Minibinder edits against a Sordariales Rieske domain-containing protein

This site asks one small binder to meet three kinds of chemistry. Its strands expose hydrophobic side chains, acidic residues lie among them, and a neighbouring loop is rich in arginine. The target is a Rieske domain-containing protein from Sordariales, possibly a single domain of it, and the binder is a helical miniprotein of 71 residues. All structures and binding effects here are computed, not measured, and may be mistaken.

Target: MNFLSAFRTPTRPEAQWFKVGLASSFPDLGLDEEDTHTLAHTRTCNANTSPGCKVFHVPKDDPSSGNEVPVPENEATGDMTDQVLVFQRKGTFHAIDHQCPHSSFPLSQGMPFDIEDFGIVLSAGITCPKHGWSFDLFSGRADRGNYRLKVWEVQLRDPADGALDKEVWVRRKQRMG

Starting binder: QSLQYYYEQYKYYRARGSEDAKQSAKYYFRMYRFVRRARRRYLRKLLGLDNEEEAEKEDEKEDQEDEEEEQ

Computed backbone of the complex, before any changes:
């Protein structure tokens, strides 16, 4: 019954960061010759639910208290609000809302791709399989309609112990004033 | 095979009257817009003009101009 406390004590100077793990714990997707996999069903292992991405519940009122949740095997199950989908592709980390903004379908079932012109990779996108809408992974802009995918900020940090691996941190984009 | 190709295909199909041509025109205009936005953001990044709020405002202005052109 903590629903009321989430709305009664808002203090929002800046969105807080949440650590999602070490960079090495995310496979670098899109380097394989066959680049048609969904984020949830990569070629690494068929026995696991999400070897190519991770999903986290990140409460708006206390982002540091977030936790990893299972990647769904199929269409949406339960409430996916406040969930962030995190993955690495072609050396870039992406963090986006888990729900398609058009249909609420889990974007972990989506297929990422390069947006190219004259063989130059300009950006990257993801296609939601529910209705085939595509979204730019950097701008959040859709290919049709006026829906916007919320794209989260990503920061790579050096770990305190001096290891070469990086910590991956995410947060919601802050409101612009 | 470029941004210009998508626009030329859109114009070609827009000029035809069949329902299949209307669907093709919609597809090519969507591709044209999607790639154009990505190209504009890519060029801004190369020039050090990396302001997300200004980029968003420019995208909205382009959307309005595109809606007028499609009419």
């Amino acid at each position: 019954m903590n629903f009321l406390s989430a709305f009664r004590t808002p203090t929002r100077p800046e969105a807080q960061w949440f650590k999602v793990g070490l960079a090495s714990s995310f496979p670098d997707l899109g380097l394989d010759e066959e680049d048609t996999h969904t984020l949830a069903h990569t070629r690494t292992c068929n026995a696991n639910t999400s070897p190519g991405c991770k999903v986290f519940h990140v409460p708006k009122d206390d982002p540091s208290s977030g936790n990893e949740v299972p990647v769904p095997e199929n269409e949406a199950t339960g409430d996916m609000t406040d969930q962030v989908l995190v993955f690495q592709r072609k050396g870039t980390f992406h963090a986006i809302d888990h729900q398609c903004p058009h249909s609420s379908f889990p974007l972990s079932q989506g297929m990422p791709f390069d947006i190219e012109d004259f063989g130059i990779v300009l950006s990257a996108g993801i296609t939601c399989p529910k209705h085939g809408w595509s979204f730019d992974l950097f701008s959040g802009r859709a290919d049709r309609g006026n829906y916007r995918l919320k794209v989260w900020e990503v920061q790579l940090r050096d770990p305190a112990d001096g290891a070469l691996d990086k910590e991956v941190w995410v947060r919601r984009k802050q409101r612009m004033g | 095979q470029s941004l210009q190709y998508y626009y030329e295909q859109y114009k070609y199909y827009r000029a035809r009257g069949s329902e299949d041509a209307k669907q093709s025109a919609k597809y090519y205009f969507r591709m044209y817009r999607f790639v154009r936005r990505a190209r504009r953001r890519y060029l801004r990044k190369l020039l050090g003009l990396d302001n997300e709020e200004e980029a968003e405002k420019e995208d909205e202005k382009e959307d309005q101009e595109d809606e007028e052109e499609e009419q």

Every residue numbered above 100 belongs to the target, and the rest belong to the binder. The binder's N-terminus starts out beside target D117 and F118. Helix 2 crosses the hydrophobic patch around F113, I115 and L122, and helix 3 faces R141 and R148. Each mutant is made from, and compared with, the best design so far, called the parent.

1. D59Y replaces a helix 3 aspartate that lies against target R141 and forms a salt bridge with it. The edit is a predicted gain for binding and is carried forward. Y59 still packs against R141 and makes a backbone hydrogen bond with it, while binder E62 picks up a salt bridge to the same arginine. A38 loses contact with L122. An aromatic ring probably suits the arginine's flat, charged face, especially when nearby acids can pair with the charge.

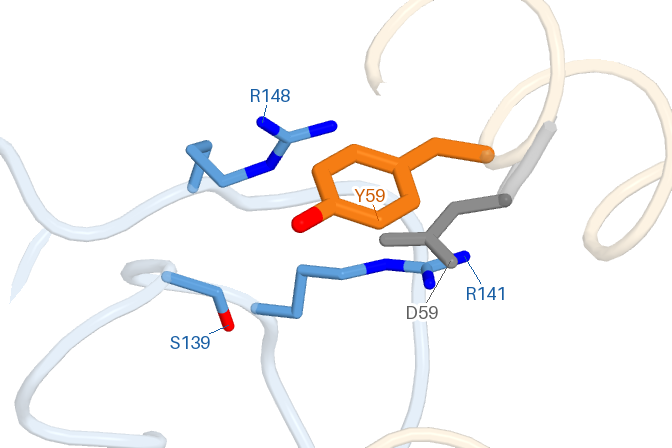
D59Y with target S139, R141 and R148, showing the old side chain in gray, the new one in orange and target residues in blue. These views use one predicted model apiece and draw its polar contacts as dashes; only those that persist from model to model count as bonds in the text.

2. R33I, R37D, A38Y and Y42S all fall in helix 2. R33 grazes target D143 to G145, R37 presses against the like-charged R141, A38 lightly touches the area around I115 and L122, and Y42 rests on I120 and L122. The set is worth a look because it severely impairs predicted binding. No reliable complex emerges. Crowding at 38 and loss of hydrophobic cover at 42 are plausible causes, but cannot be separated from the other edits.

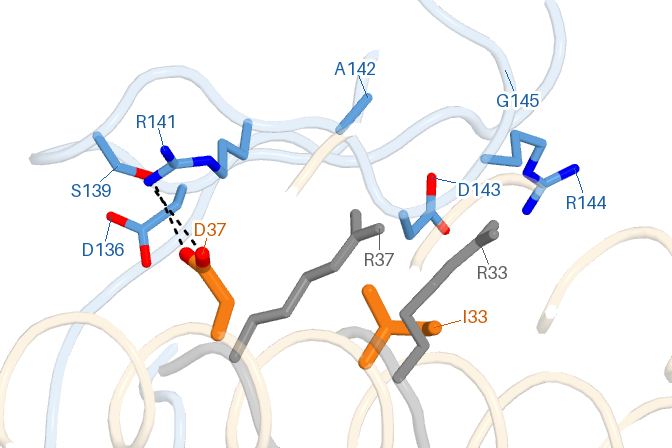
R33I and R37D with target D136, S139 and R141 to G145.

3. F34M, R37E and Y59F change the ring that sits among target F113, I115, F135 and their neighbours, along with two residues touching R141. If these edits are made, the binder is expected to bind about equally well, so the parent stays. E37 turns a repulsion into a salt bridge. However, M34 gives up I115 and A142, F59 lacks the hydrogen bond to R141, and E62 loses its salt bridge. Gains and losses may cancel.

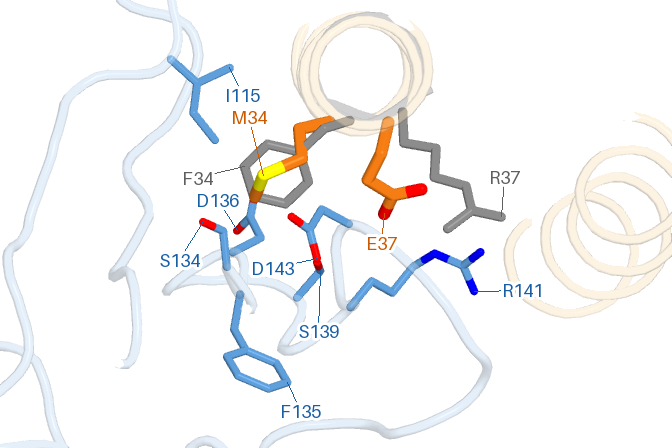
F34M and R37E with target I115, S134 to D136, R141 and D143.

4. F34H, E56M and Y59P remove the ring on the hydrophobic patch, the acid paired with target R148 and the tyrosine on R141. Predicted binding deteriorates sharply versus the parent, and the binder cannot be placed with confidence. Histidine is probably too polar for the patch, methionine cannot form a salt bridge, and proline tends to break a helix. Any of these could contribute.

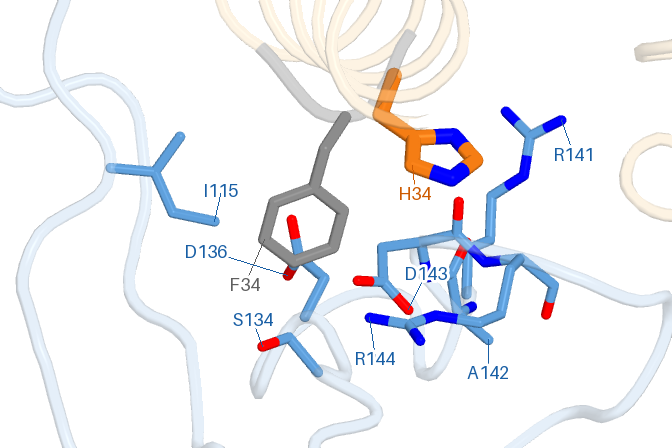
F34H, laid onto the parent's pose, with target I115, S134, D136 and R141 to R144.

5. L3A and Y10F in helix 1 accompany F34M and R37E. L3 hydrogen-bonds to target D117 through the backbone, Y10 has no lasting contact, F34 occupies the patch and R37 abuts R141. This mutant is predicted to associate more readily and becomes the parent. A3 keeps the backbone bond, M34 covers most of the same patch including I115, and E37 pairs with R141. R33 now reaches A142 and D143, though it also nears R141. Charge reversal at 37 is an appealing explanation, but mutant 3 has it too, so the helix 1 edits or the retained Y59 may matter.

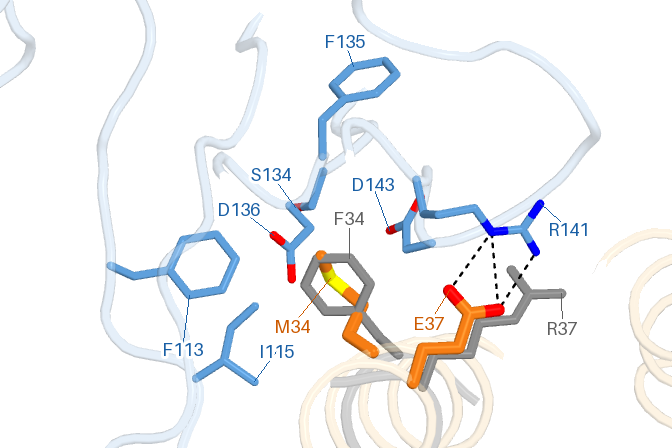
F34M and R37E with target F113, I115, S134 to D136, R141 and D143.

6. M34D, V35H, R41A and E56W alter the methionine on the patch, a valine touching target I115 and D117, an arginine against F138, and the partner of R148. Together they are a large predicted loss for binding, with no dependable pose. Burying an aspartate beside the target's own D136 and D143 is likely to be costly, although the other edits share the suspicion.

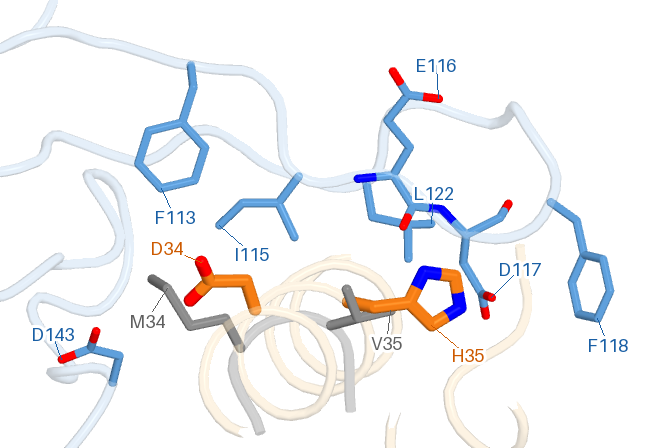
M34D and V35H, laid onto the parent's pose, with target F113, I115 to F118, L122 and D143.

7. S2Y enlarges an N-terminal serine that touches target F118. The edit is informative because it hardly moves predicted binding, and it is not kept. Y2 lies along E116 and D117 and makes a backbone hydrogen bond with D117, as Q1 now does, while M34 loses F113. The terminus seems able to rearrange around a large neutral side chain without net benefit.

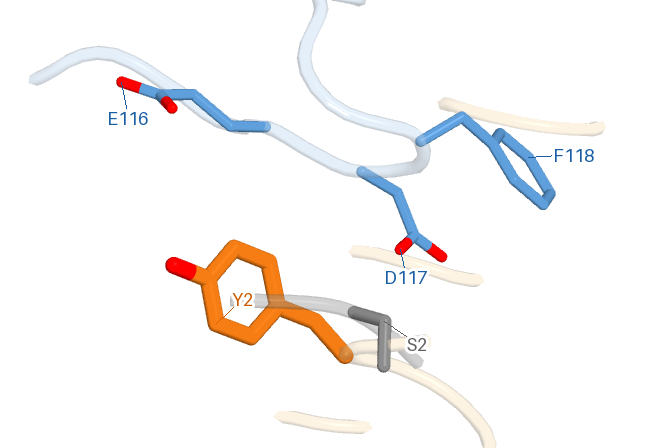
S2Y with target E116, D117 and F118.

8. Q1G, A3L, R30L and R39P touch both the terminus and helix 2. Q1 brushes target E116 to F118, A3 has its backbone bond to D117, R30 rests on D143 and R144, and R39 pairs with D117 while touching L122. With these edits the binder is expected to bind far worse, and its placement becomes uncertain. Proline at 39 is a likely culprit, since it removes a salt bridge and should distort the main contact helix. Relieving the repulsion between R30 and R144 does not rescue the set.

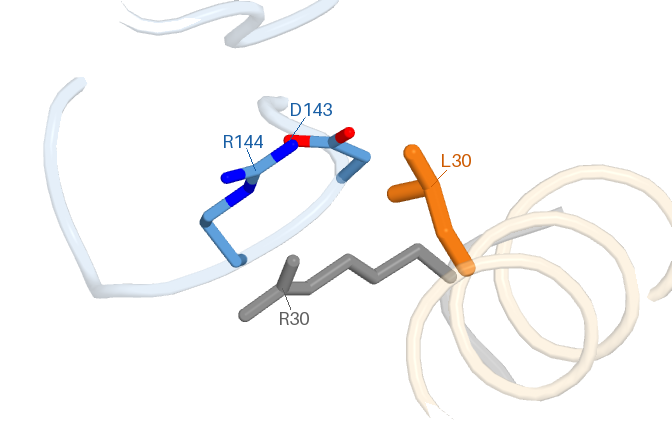
R30L, laid onto the parent's pose, with target D143 and R144.

9. D20E, A55L and Y59F change two residues with no lasting target contact and the ring against R141. Predicted binding improves over the parent, and all three edits are carried forward. F59 stays on R141, E37 now packs against that arginine as well as pairing with it, and E56 bridges to both R141 and R148. The tyrosine hydroxyl therefore looks dispensable. E20 and L55 remain off the interface and might help by stabilizing their helices, but no edit is isolated.

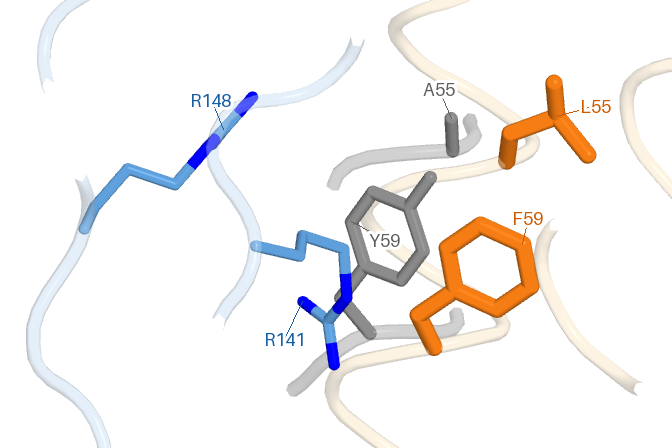
Y59F and A55L with target R141 and R148.

10. E37D shortens the acid that packs and pairs with target R141. The mutant is predicted to associate far less readily than the parent. D37 keeps both interactions, but E56 loses its bridge to R141, and R41 settles against F138. These shifts alone hardly explain so large a drop. The shorter side chain may hold R141 in a less useful position, and aspartate is also a poorer helix former than glutamate.

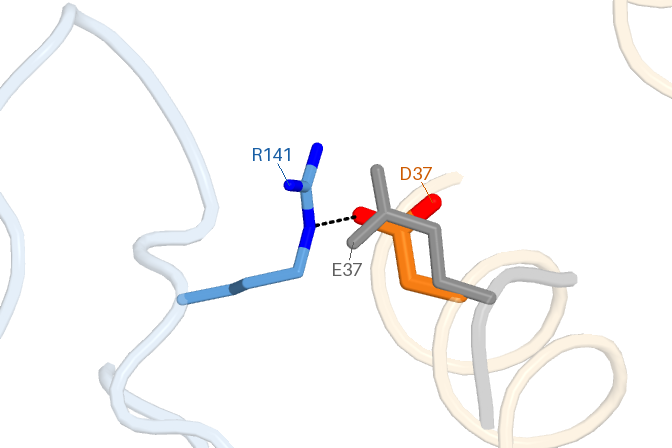
E37D with target R141.

11. S2N, R41T and D63W replace the serine on target F118, an arginine skimming S139 and R141, and a helix 3 acid paired with R141. The combination is a large loss for predicted binding. W63 lies on R144 and G145 in place of the salt bridge, and T41 makes no lasting contact. N2 hydrogen-bonds with E116 and D117, while Q1 and A3 lose their backbone bonds. The new packing apparently fails to repay the lost polar interactions.

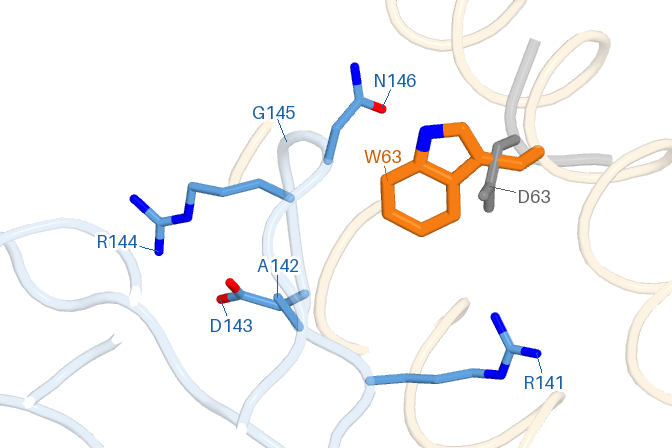
D63W with target R141 to N146.

12. Q1E, S2D, E37Y and E56N affect Q1's backbone bond to target E116, S2's contact with F118, and two acids paired with R141, of which E56 also reaches R148. This set is instructive because it impairs predicted binding. E1 only grazes the target, and D2 sits close to the like-charged D117. Y37 packs on S139 and R141, and N56 hydrogen-bonds to R148, but neither can form a salt bridge. Charge matching probably suffers at both ends of the site.

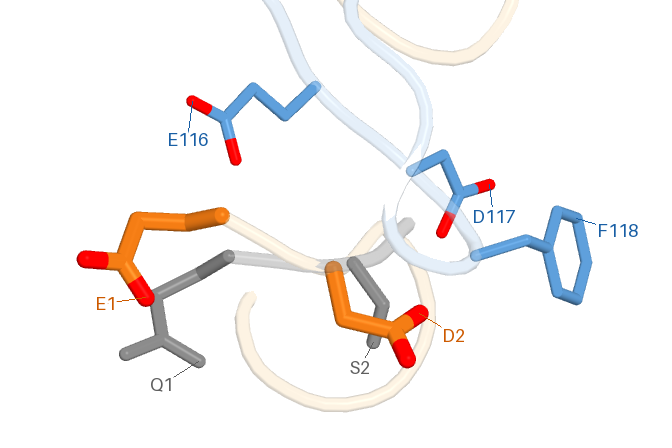
S2D and Q1E with target E116, D117 and F118.

13. A3S, A38L and E53K change the alanine bonded to target D117, the alanine against L122, and a helix 3 residue with no lasting contact. If they are made, the binder is expected to bind much worse. No trustworthy pose is found. As in mutant 2, position 38 has grown, and a larger side chain may prop helix 2 away from the strands.

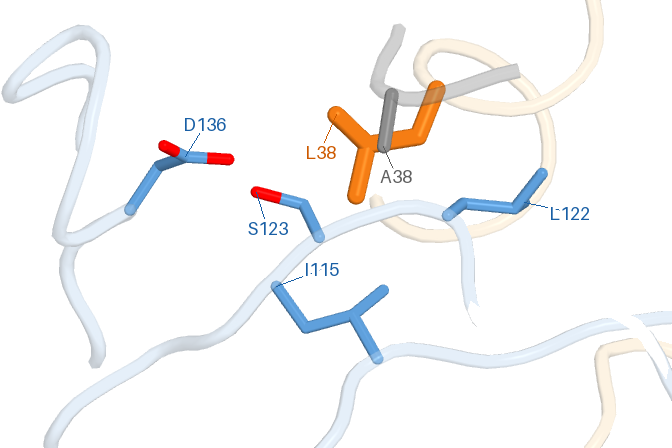
A38L with target I115, L122, S123 and D136.

14. E37L, A38I, F59Y and E67Y replace an acid paired with target R141, the alanine on L122, the ring on R141, and a glutamate that brushes G145. Computed binding falls far below the parent's, and the complex is poorly defined. Earlier parents carry Y59, so suspicion falls more on the lost charge at 37 and the branched bulk at 38.

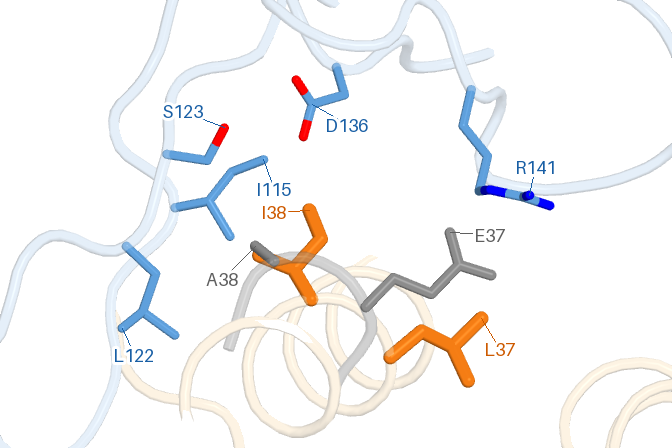
A38I and E37L with target I115, L122, S123, D136 and R141.

15. E67Y, on its own, changes the helix 3 glutamate at the fringe near target G145. The mutant is predicted to associate about as readily as the parent and is not kept. Y67 makes no lasting contact. This position appears peripheral, which suggests that the other edits account for the loss in mutant 14.

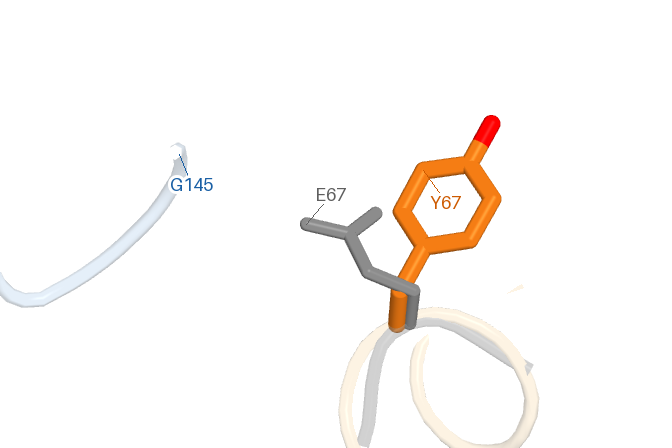
E67Y with target G145.

16. S2A, R33N and E37M replace the serine on target F118, an arginine resting on D143 near R141, and the glutamate paired with R141. They amount to a large predicted loss for binding. A2 shifts to D117, N33 leaves the interface, and M37 touches R141 without balancing its charge. E56 again loses its bridge to R141, as in mutant 10, which hints that E37 helps organize the acids around this arginine.

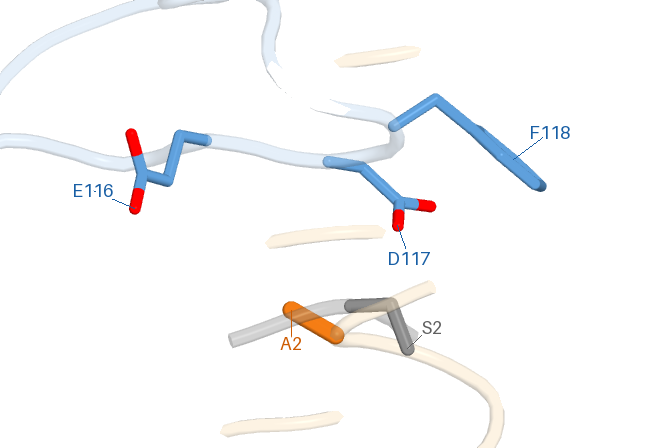
S2A with target E116, D117 and F118.

17. S2E puts an acid in place of the serine touching target F118. The edit deserves attention because it alone greatly impairs predicted binding. E2 packs on E116 and D117 and makes a backbone bond with D117, but its charge lies close to that of E116. Q1 and A3 lose their backbone bonds. Since an earlier parent tolerates the larger tyrosine here, repulsion is a likelier cause than size.

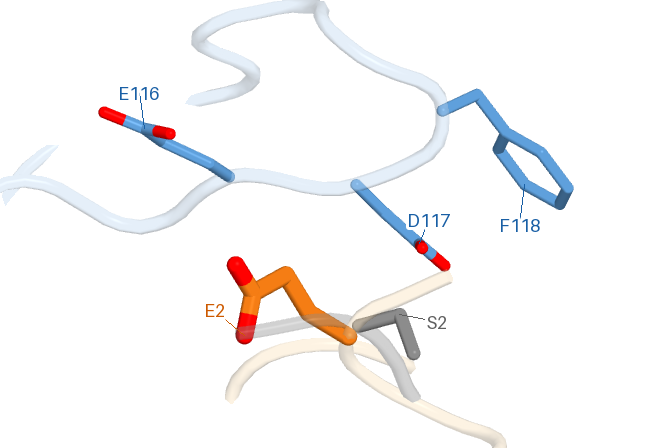
S2E with target E116, D117 and F118.

18. A3M, R30Q, A38M and F59E change the residues that meet target D117, the D143 and R144 pair, L122 and R141, respectively. With these edits the binder is expected to bind far worse, and no convincing pose results. Even a flexible side chain may be too large at 38, and an acid at 59 gives up the ring favored in mutant 1. The individual contributions remain unresolved.

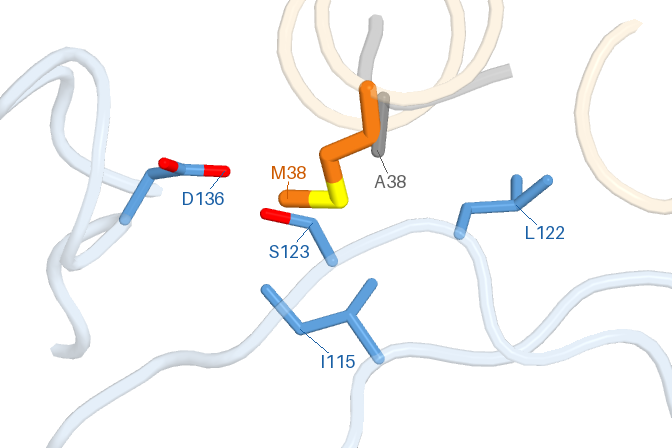
A38M with target I115, L122, S123 and D136.

The best design overall is mutant 9, which is predicted to bind far better than the start and has a confidently modelled interface. It carries L3A, Y10F, D20E, F34M, R37E, A55L and D59F.

Final binder: QSAQYYYEQFKYYRARGSEEAKQSAKYYFRMYRMVREARRRYLRKLLGLDNEEELEKEFEKEDQEDEEEEQ

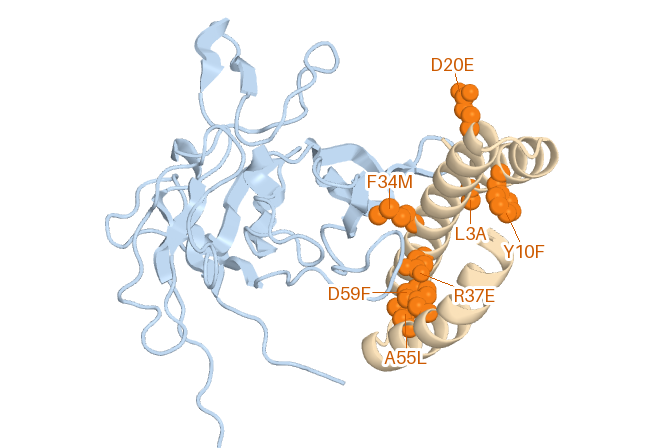
The whole final complex, with the target in pale blue, the binder in pale orange and side chains that differ from the start as orange spheres.

The predictions favor a binder that surrounds target R141 with an aromatic ring at 59 and acids at 37, 56 and 63, with E56 also reaching R148. Either tyrosine or phenylalanine serves at 59, whereas at 37 glutamate is strongly preferred to aspartate. Across the strands, they favor methionine or phenylalanine at 34 and a small residue at 38. The best design also retains V35 against I115, Y42 against L122 and R39 paired with D117. At the N-terminus, they favor backbone hydrogen bonds to E116 and D117, with serine or, equally, tyrosine at 2.

The clearest things to avoid, each shown by a single edit, are glutamate at 2 and a shortened acid at 37. Bulk at 38, polar or charged residues at 34 and proline within the contact helices also accompany large predicted losses, though only in mutants that carry other edits.